Side-chain choices for a minibinder against a response regulator receiver domain

The surface this binder covers is built around a helix that mixes exposed hydrophobic side chains with acidic ones. A strand and a loop bearing a histidine lie to one side, and a loop with a lysine and a phenylalanine lies to the other. The patch belongs to a response regulator receiver domain-containing protein from Roseobacteraceae.

Target sequence: MNHSSIPVPSKSSLLYVEDEVIVALDVSDGLEHELGFEVEMAHNLRTAMEKCDRMSFEYALLDMNLGNGENSLALGLRLAQKGTHVVFASGYNRNEIAEIESFQLIEKPFQLSDISAAFAAEREKCV

The minibinder has 64 residues and meets this surface with three helices and the loop between the second and third.

Starting sequence: SWRERARRYLVREFLKKPEEELRAMKERYRRMFREPGLSSYPLSKRRERIFEEAMEEVFEALRQ

Here is the predicted structure of the unmutated complex.
Amino acid sequence: MNHSSIPVPSKSSLLYVEDEVIVALDVSDGLEHELGFEVEMAHNLRTAMEKCDRMSFEYALLDMNLGNGENSLALGLRLAQKGTHVVFASGYNRNEIAEIESFQLIEKPFQLSDISAAFAAEREKCV
Amino acid sequence: SWRERARRYLVREFLKKPEEELRAMKERYRRMFREPGLSSYPLSKRRERIFEEAMEEVFEALRQ
């Protein structure tokens, strides 16, 4: 009966791109239940780009290395151009890529607290 | 249940891959569960059981 609409959305949308499906499930569980995001997963660049074009996201967490020589840099730039707060997860030597200097980065291995801190820092840049 | 949904998600994703790749993947993921420093994120122990069940289901399906 009273499914009265609440006009204000309750959760922030987040695109999580991670080619290791088991990692994606664990991280997504934490993102949803510990940090309160509404998470959309993608496990390869093609699917992630399709979702980027079809959907809108407030946040994105992108594993830099997606396997098979693919990386998520172009996707991150595209998401940021659309207003998405992008954070990359990267291994060592990531600081040699000039295009990512403006993004928040978290080092692998990471924890949920690293994610929340990175997004907090990312929001500060846009105020 | 969340366990059943997670297992079915894994089965669906794993069935997209050829059997040889699945065998290498099975060994790699087992190591990631046993050696936390090998994973980019500390994997929960309860996910290990779901992973093993999903792999068993996938290889059983491939025998048919």

The structures and binding effects described here are all inferred by computation, not observed in experiments. Each variant makes one replacement in the binder and is compared with the running best, initially the starting design. A replacement carries forward only when it improves on that design.

What does A6L do in the first helix, where alanine only grazes target L25?

Prediction: It is expected to make little difference. Leucine does rest against target L25, but the added contact brings no clear benefit.

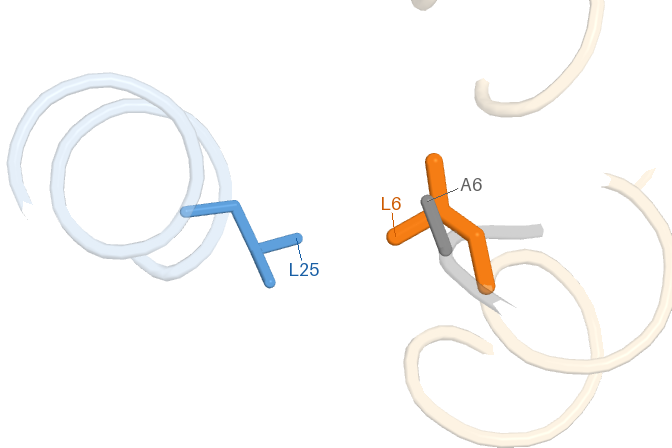
A6L beside target L25, with the old side chain in gray, the new one in orange and the target's residues in blue. Here and below, any dashes link polar atoms that lie close in one sampled model; the text goes by what most predictions agree on, which may be fewer bonds.

Y9, on the same helix, lies against target V21, L25, M41 and H43 and hydrogen bonds to that histidine. How does Y9Q fare?

Prediction: This replacement is expected to hurt. The variant cannot be placed reliably on the target, so its contacts are unknown. Glutamine can form hydrogen bonds, but probably cannot stand in for the broad ring.

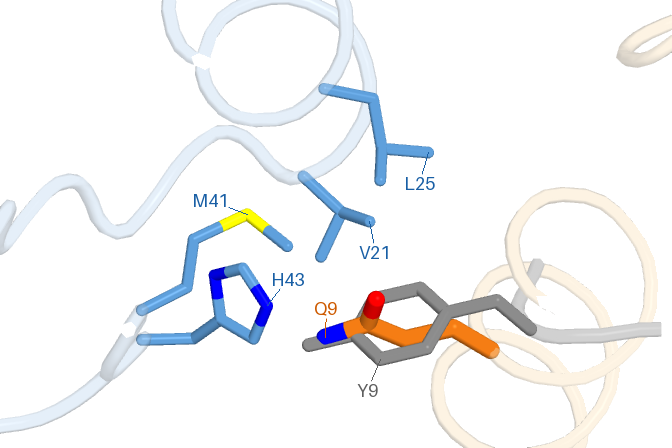
Y9Q with target V21, L25, M41 and H43.

In the binder's loop, P42 makes only glancing contact with target D26 and F110. What comes of P42T?

Prediction: Binding is expected to stay about the same. Threonine just brushes target D26, and binder L10 loses its contact with target V21. The proline's rigidity seems dispensable.

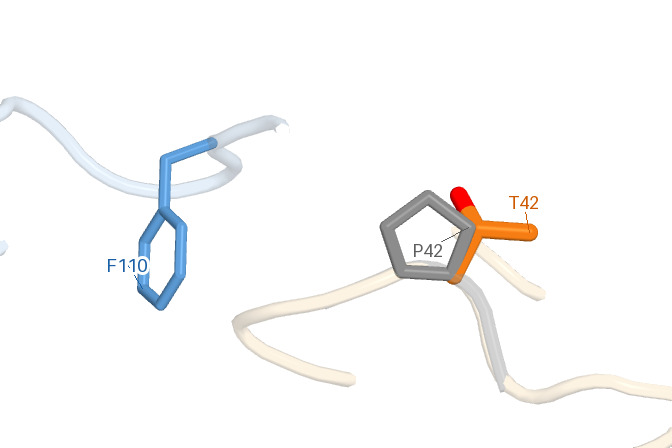
P42T near target F110.

What about R46Y, which replaces a third-helix arginine that forms a salt bridge with target D29?

Prediction: No real change is expected. Tyrosine finds no lasting contact with the target, which suggests the lost salt bridge contributes little.

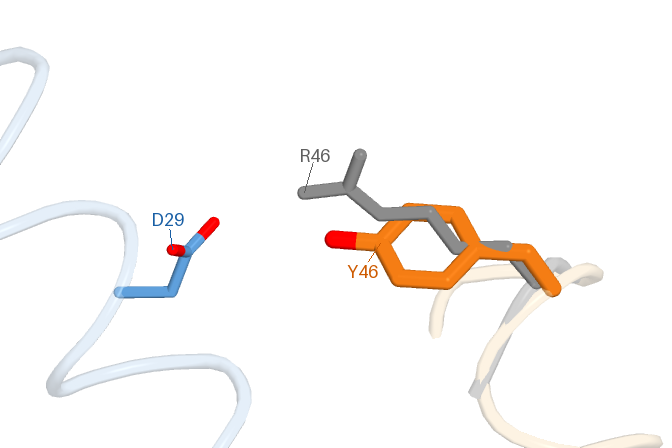
R46Y and target D29.

How does Y9L compare, with leucine in place of the tyrosine that covers target V21, L25, M41 and H43?

Prediction: Leucine is expected to hurt. No dependable bound arrangement emerges, but the result suggests that hydrophobicity alone is not enough at this position.

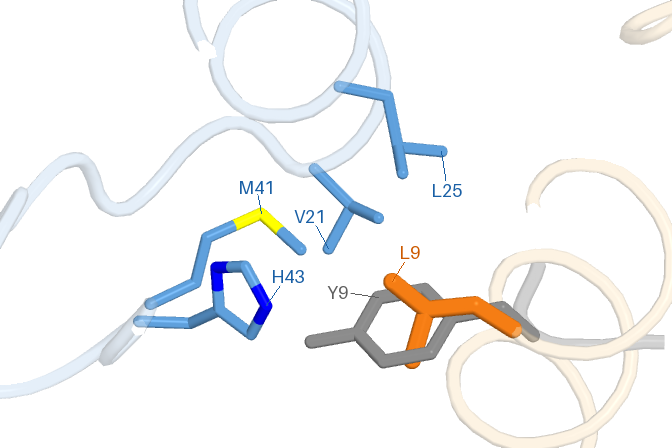
Y9L among target V21, L25, M41 and H43.

R47, in the third helix, presses against target L25 and D26 and forms salt bridges with target D26 and D29. What happens with R47M?

Prediction: It is expected to help a great deal, and this variant becomes the running best. Methionine keeps the contacts with target L25 and D26 without the salt bridges, while binder W2 now settles against target D29. A flexible, uncharged side chain may suit this partly hydrophobic spot because it avoids the cost of stripping water from a charge.

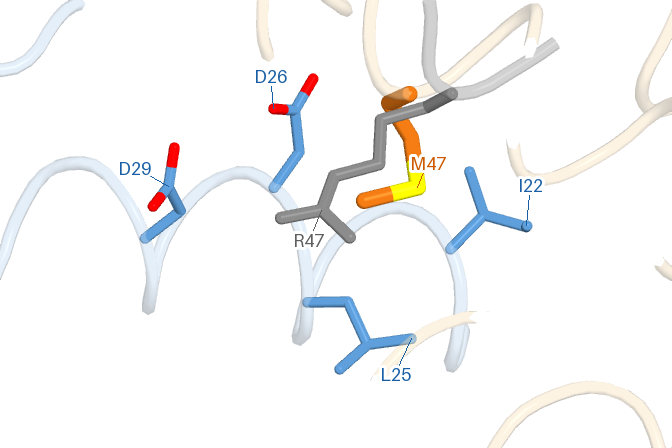
R47M with target I22, L25, D26 and D29.

Y41 reaches from the binder's loop to target D26, V27, F110 and L112. What is the effect of Y41N?

Prediction: The expected effect is roughly neutral. Asparagine meets target V23 and K108 instead. Binder S40 loses its backbone hydrogen bond to target F110, and binder L43 and M47 lose some packing. New contacts may compensate: binder E13 reaches target H43, and binder R46 forms a salt bridge with target D26.

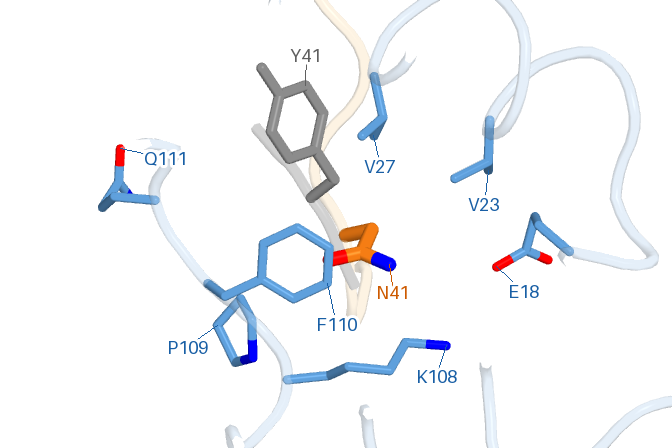
Y41N with target residues including V23, V27, K108 and F110.

F33, in the second helix, sits against target I22. Does adding a hydroxyl through F33Y matter?

Prediction: It is expected neither to help nor to hurt. The ring still meets target I22, and binder E13 gains contact with target H43. Either aromatic side chain appears to serve.

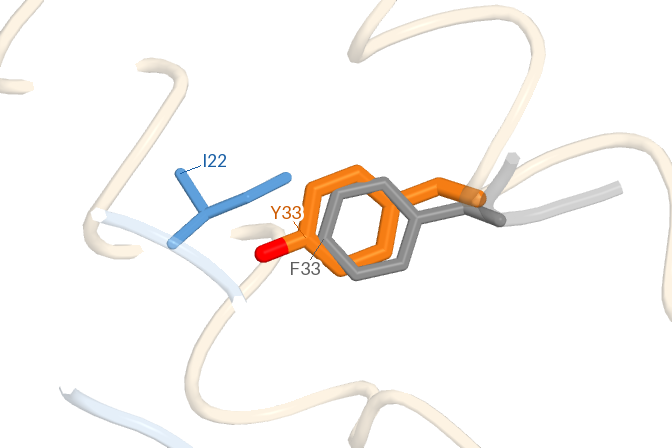
F33Y beside target I22.

V11, in the first helix, has no consistent contact with the target. What does V11I bring?

Prediction: Isoleucine is expected to help, and it joins M47 in the running best. It makes no regular target contact either, so the interface does not explain the gain. Better packing or helix stability within the binder is one possibility.

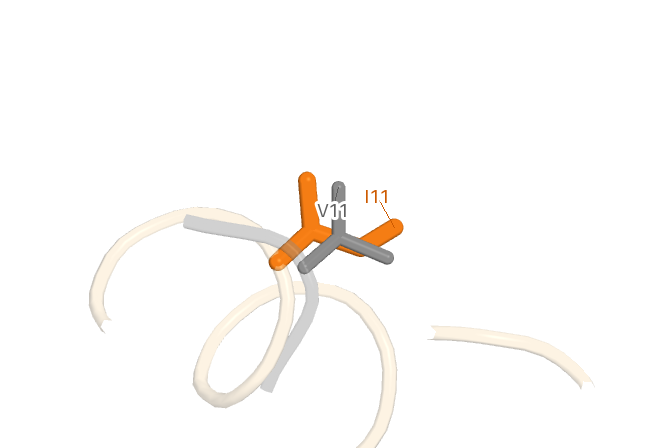
V11I, with no target residue near enough to show.

Near the start of the first helix, W2 leans on target D29. How does W2Y fare?

Prediction: This replacement is expected to help, so the running best now carries Y2, I11 and M47. Tyrosine leans on the same target aspartate, leaving the cause unclear. Its smaller, more polar ring may be better suited to this acidic edge.

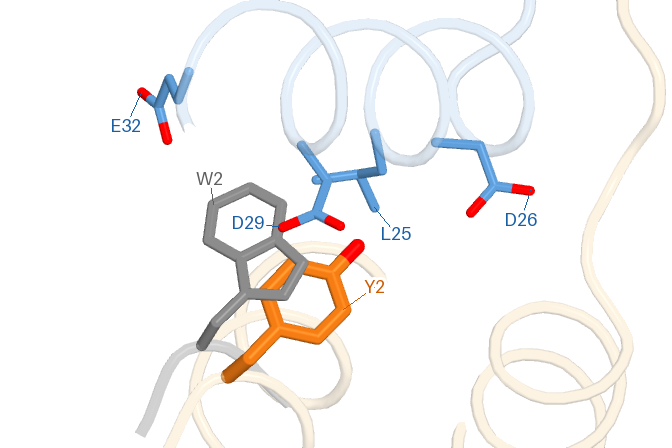
W2Y with target L25, D26, D29 and E32.

R28, in the second helix, forms a salt bridge with target E20. What follows from R28G?

Prediction: Glycine is expected to hurt. The salt bridge disappears and no contact takes its place. Glycine also tends to destabilize helices, so the cost could come from the lost charge pair, a looser helix or both.

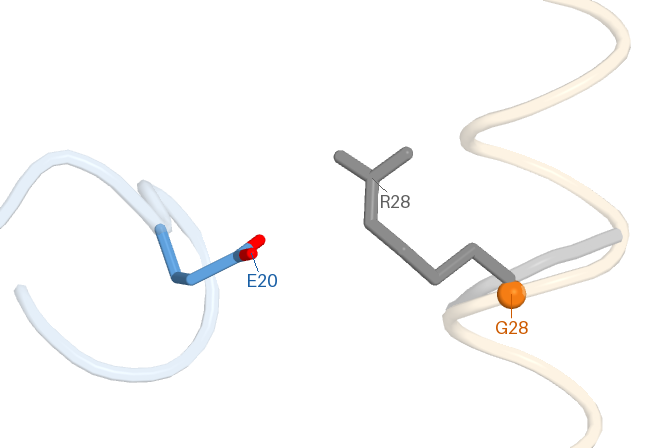
R28G opposite target E20.

What if A6R puts a long, charged side chain where alanine lightly touches target L25?

Prediction: Little change is expected. Arginine lies against target L25 and forms salt bridges with target D29 and E32, and binder Y2 gains a hydrogen bond to target D29. Exposed charge pairs compete with water, which may be why these bring no net gain.

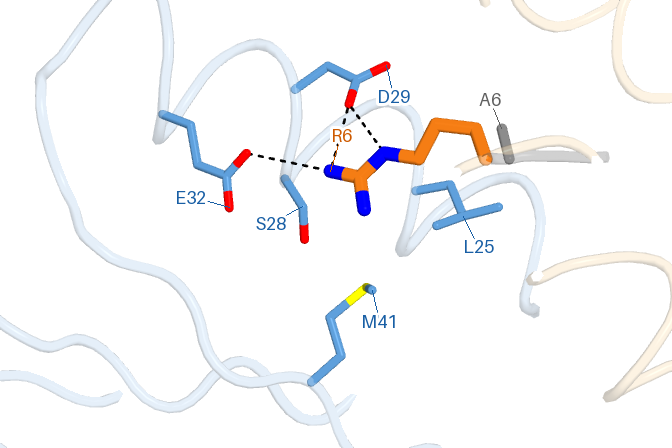
A6R with target L25, S28, D29, E32 and M41.

Back in the loop, Y41 rests on target D26, V27, F110 and L112. What does Y41E do?

Prediction: It is expected to hurt badly. Glutamate touches target V23 and forms a salt bridge with target K108, but also comes close to the acidic target residues E18 and D63. Binder S40 loses its backbone hydrogen bond, and binder L43 its contact with target D26. Asparagine incurs both losses without a penalty, so charge repulsion is the likelier cause.

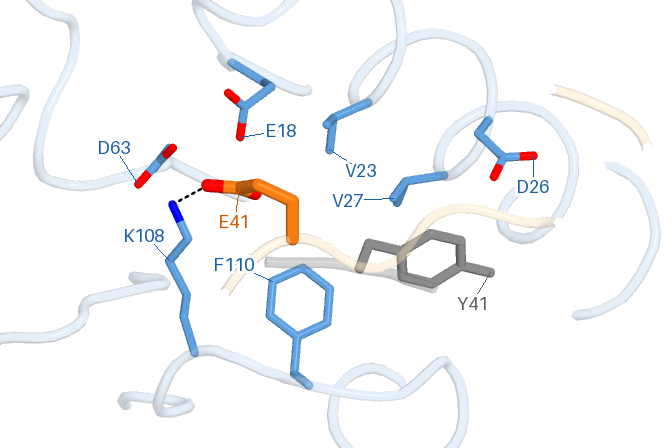
Y41E with target residues including E18, V23, D63 and K108.

And what of Y41R, a positive charge in place of the same ring against target D26, V27, F110 and L112?

Prediction: Arginine, too, is expected to hurt greatly. Of the tyrosine's contacts, only target V27 remains. With asparagine tolerated and both charges disfavored, this partly hydrophobic site seems to prefer a neutral side chain.

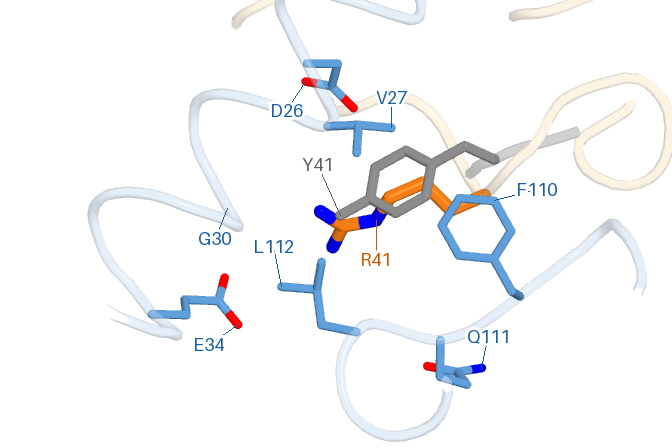
Y41R with target residues including D26, V27, F110 and L112.

K45, in the third helix, makes no sustained contact with the target. Does reversing its charge with K45E matter?

Prediction: Binding is expected to be essentially unchanged. Glutamate does not engage the target either, so the charge is probably too remote to count.

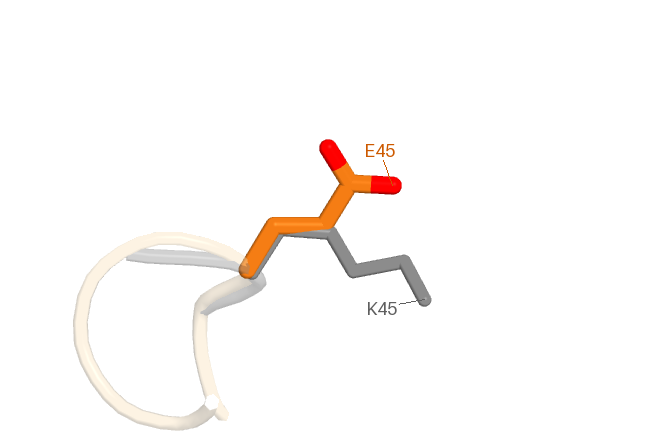
K45E, with no target residue close enough to appear.

The binder's loop residue S39 skims target V23 and P109. How does the larger side chain of S39Y fare?

Prediction: The replacement is expected to hurt. Tyrosine only brushes target P109, although binder L10 gains contact with target I22. These contacts offer no clear explanation; the bulky ring may disturb the shape of the loop.

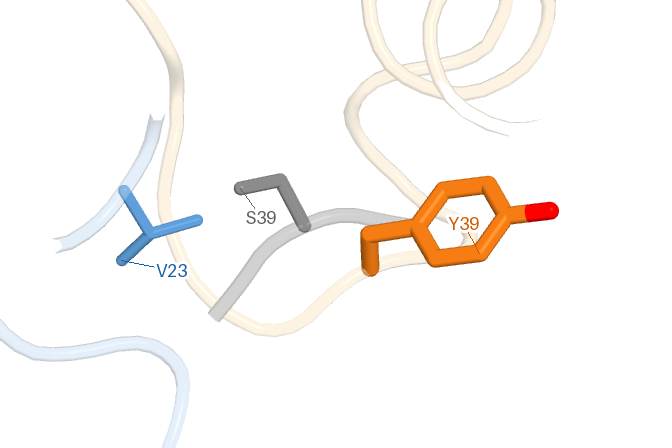
S39Y near target V23.

Y9 spans target V21, L25, M41 and H43, with a hydrogen bond to the histidine. What happens when Y9F removes its hydroxyl?

Prediction: This is expected to hurt severely. Phenylalanine keeps target V21 and L25 but loses target M41 and H43, and binder E13 parts from target V21. New contacts from binder Y2, A6 and L10 do not make up for it. Taken with glutamine and leucine, the result suggests this position needs the ring and the hydroxyl together.

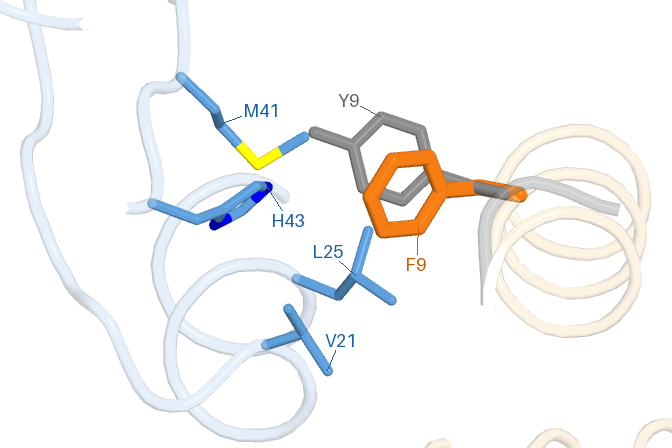
Y9F with target V21, L25, M41 and H43.

Y29, in the second helix, lies against target E20 and I22 and hydrogen bonds to target E20 and the backbone of target V21. What is the effect of Y29R?

Prediction: Arginine is expected to hurt a great deal. It retains only target I22 and forms no salt bridge with target E20. Binder F33 loses its contact with target I22, binder S40 loses its backbone hydrogen bond, and binder Y41 trades target L112 for V23. The tyrosine may therefore help seat both its own helix and the following loop.

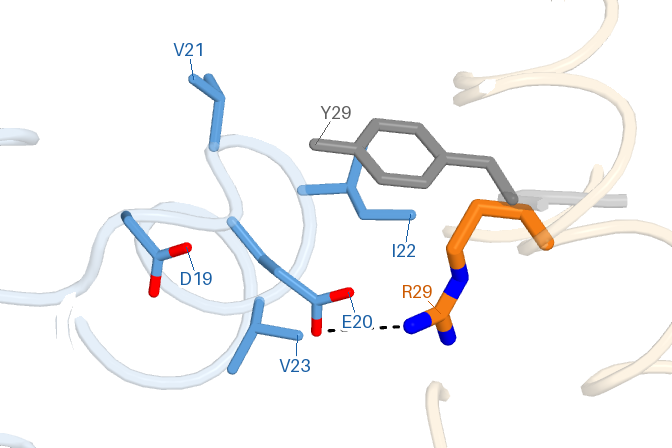
Y29R with target D19, E20, V21, I22 and V23.

E13, in the first helix, touches target V21 and H43. What does the hydrophobic replacement E13I do?

Prediction: No appreciable change is expected. Isoleucine keeps target V21 but not H43, and binder Y2 gains a hydrogen bond to the backbone of target L25. The glutamate's charge appears unnecessary.

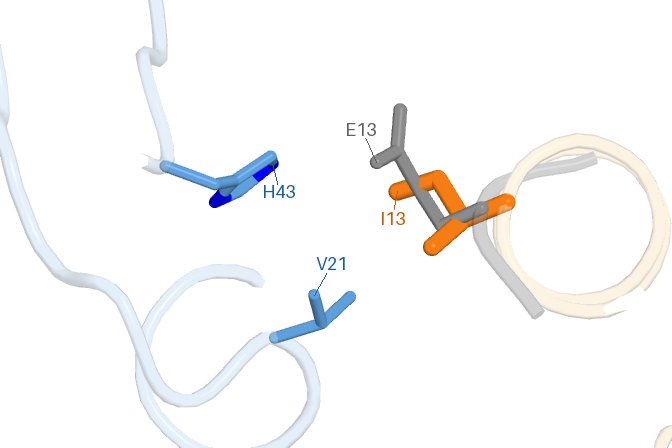
E13I beside target V21 and H43.

The best design overall combines R47M, V11I and W2Y. It is predicted to bind far better than the starting design, and its interface is modelled with confidence.

Final sequence: SYRERARRYLIREFLKKPEEELRAMKERYRRMFREPGLSSYPLSKRMERIFEEAMEEVFEALRQ

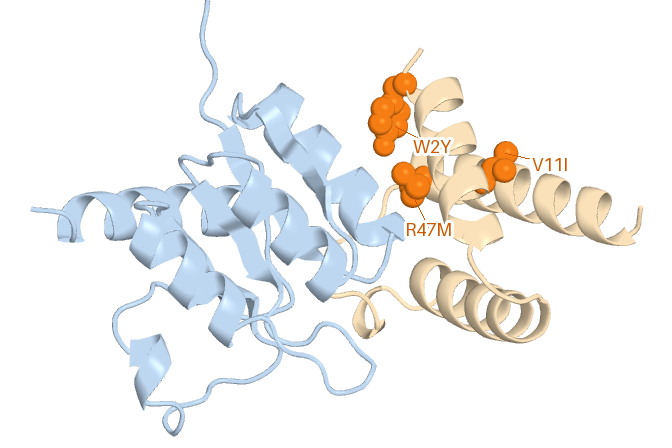
The whole final complex, with the target in pale blue, the binder in pale orange and the side chains that differ from the start as orange spheres.

The predictions favor a binder that covers the target's hydrophobic V21, I22 and L25 and makes well-placed hydrogen bonds around them. Binder Y9 and Y29 appear to carry much of this interface, each pairing ring packing with a hydrogen bond, to target H43 and E20 respectively. Binder position 47 does much better with methionine than arginine, and in the final model it lies against target I22, L25 and D26. Binder L10, F33, L43 and F51 complete the hydrophobic cover. Elsewhere on the binder, the predictions favor tyrosine over tryptophan at 2, isoleucine over valine at 11, arginine at 28 opposite target E20, and a neutral side chain at 41, either tyrosine or asparagine.

They argue against replacing binder Y9, even with phenylalanine, and against arginine at binder position 29, either charge at 41, glycine at 28 and a bulky tyrosine at 39. Binder positions 6, 13, 33, 42, 45 and 46 tolerate the replacements tried. Although the target helix is acidic, extra salt bridges around its D29 and E32 are not expected to add much.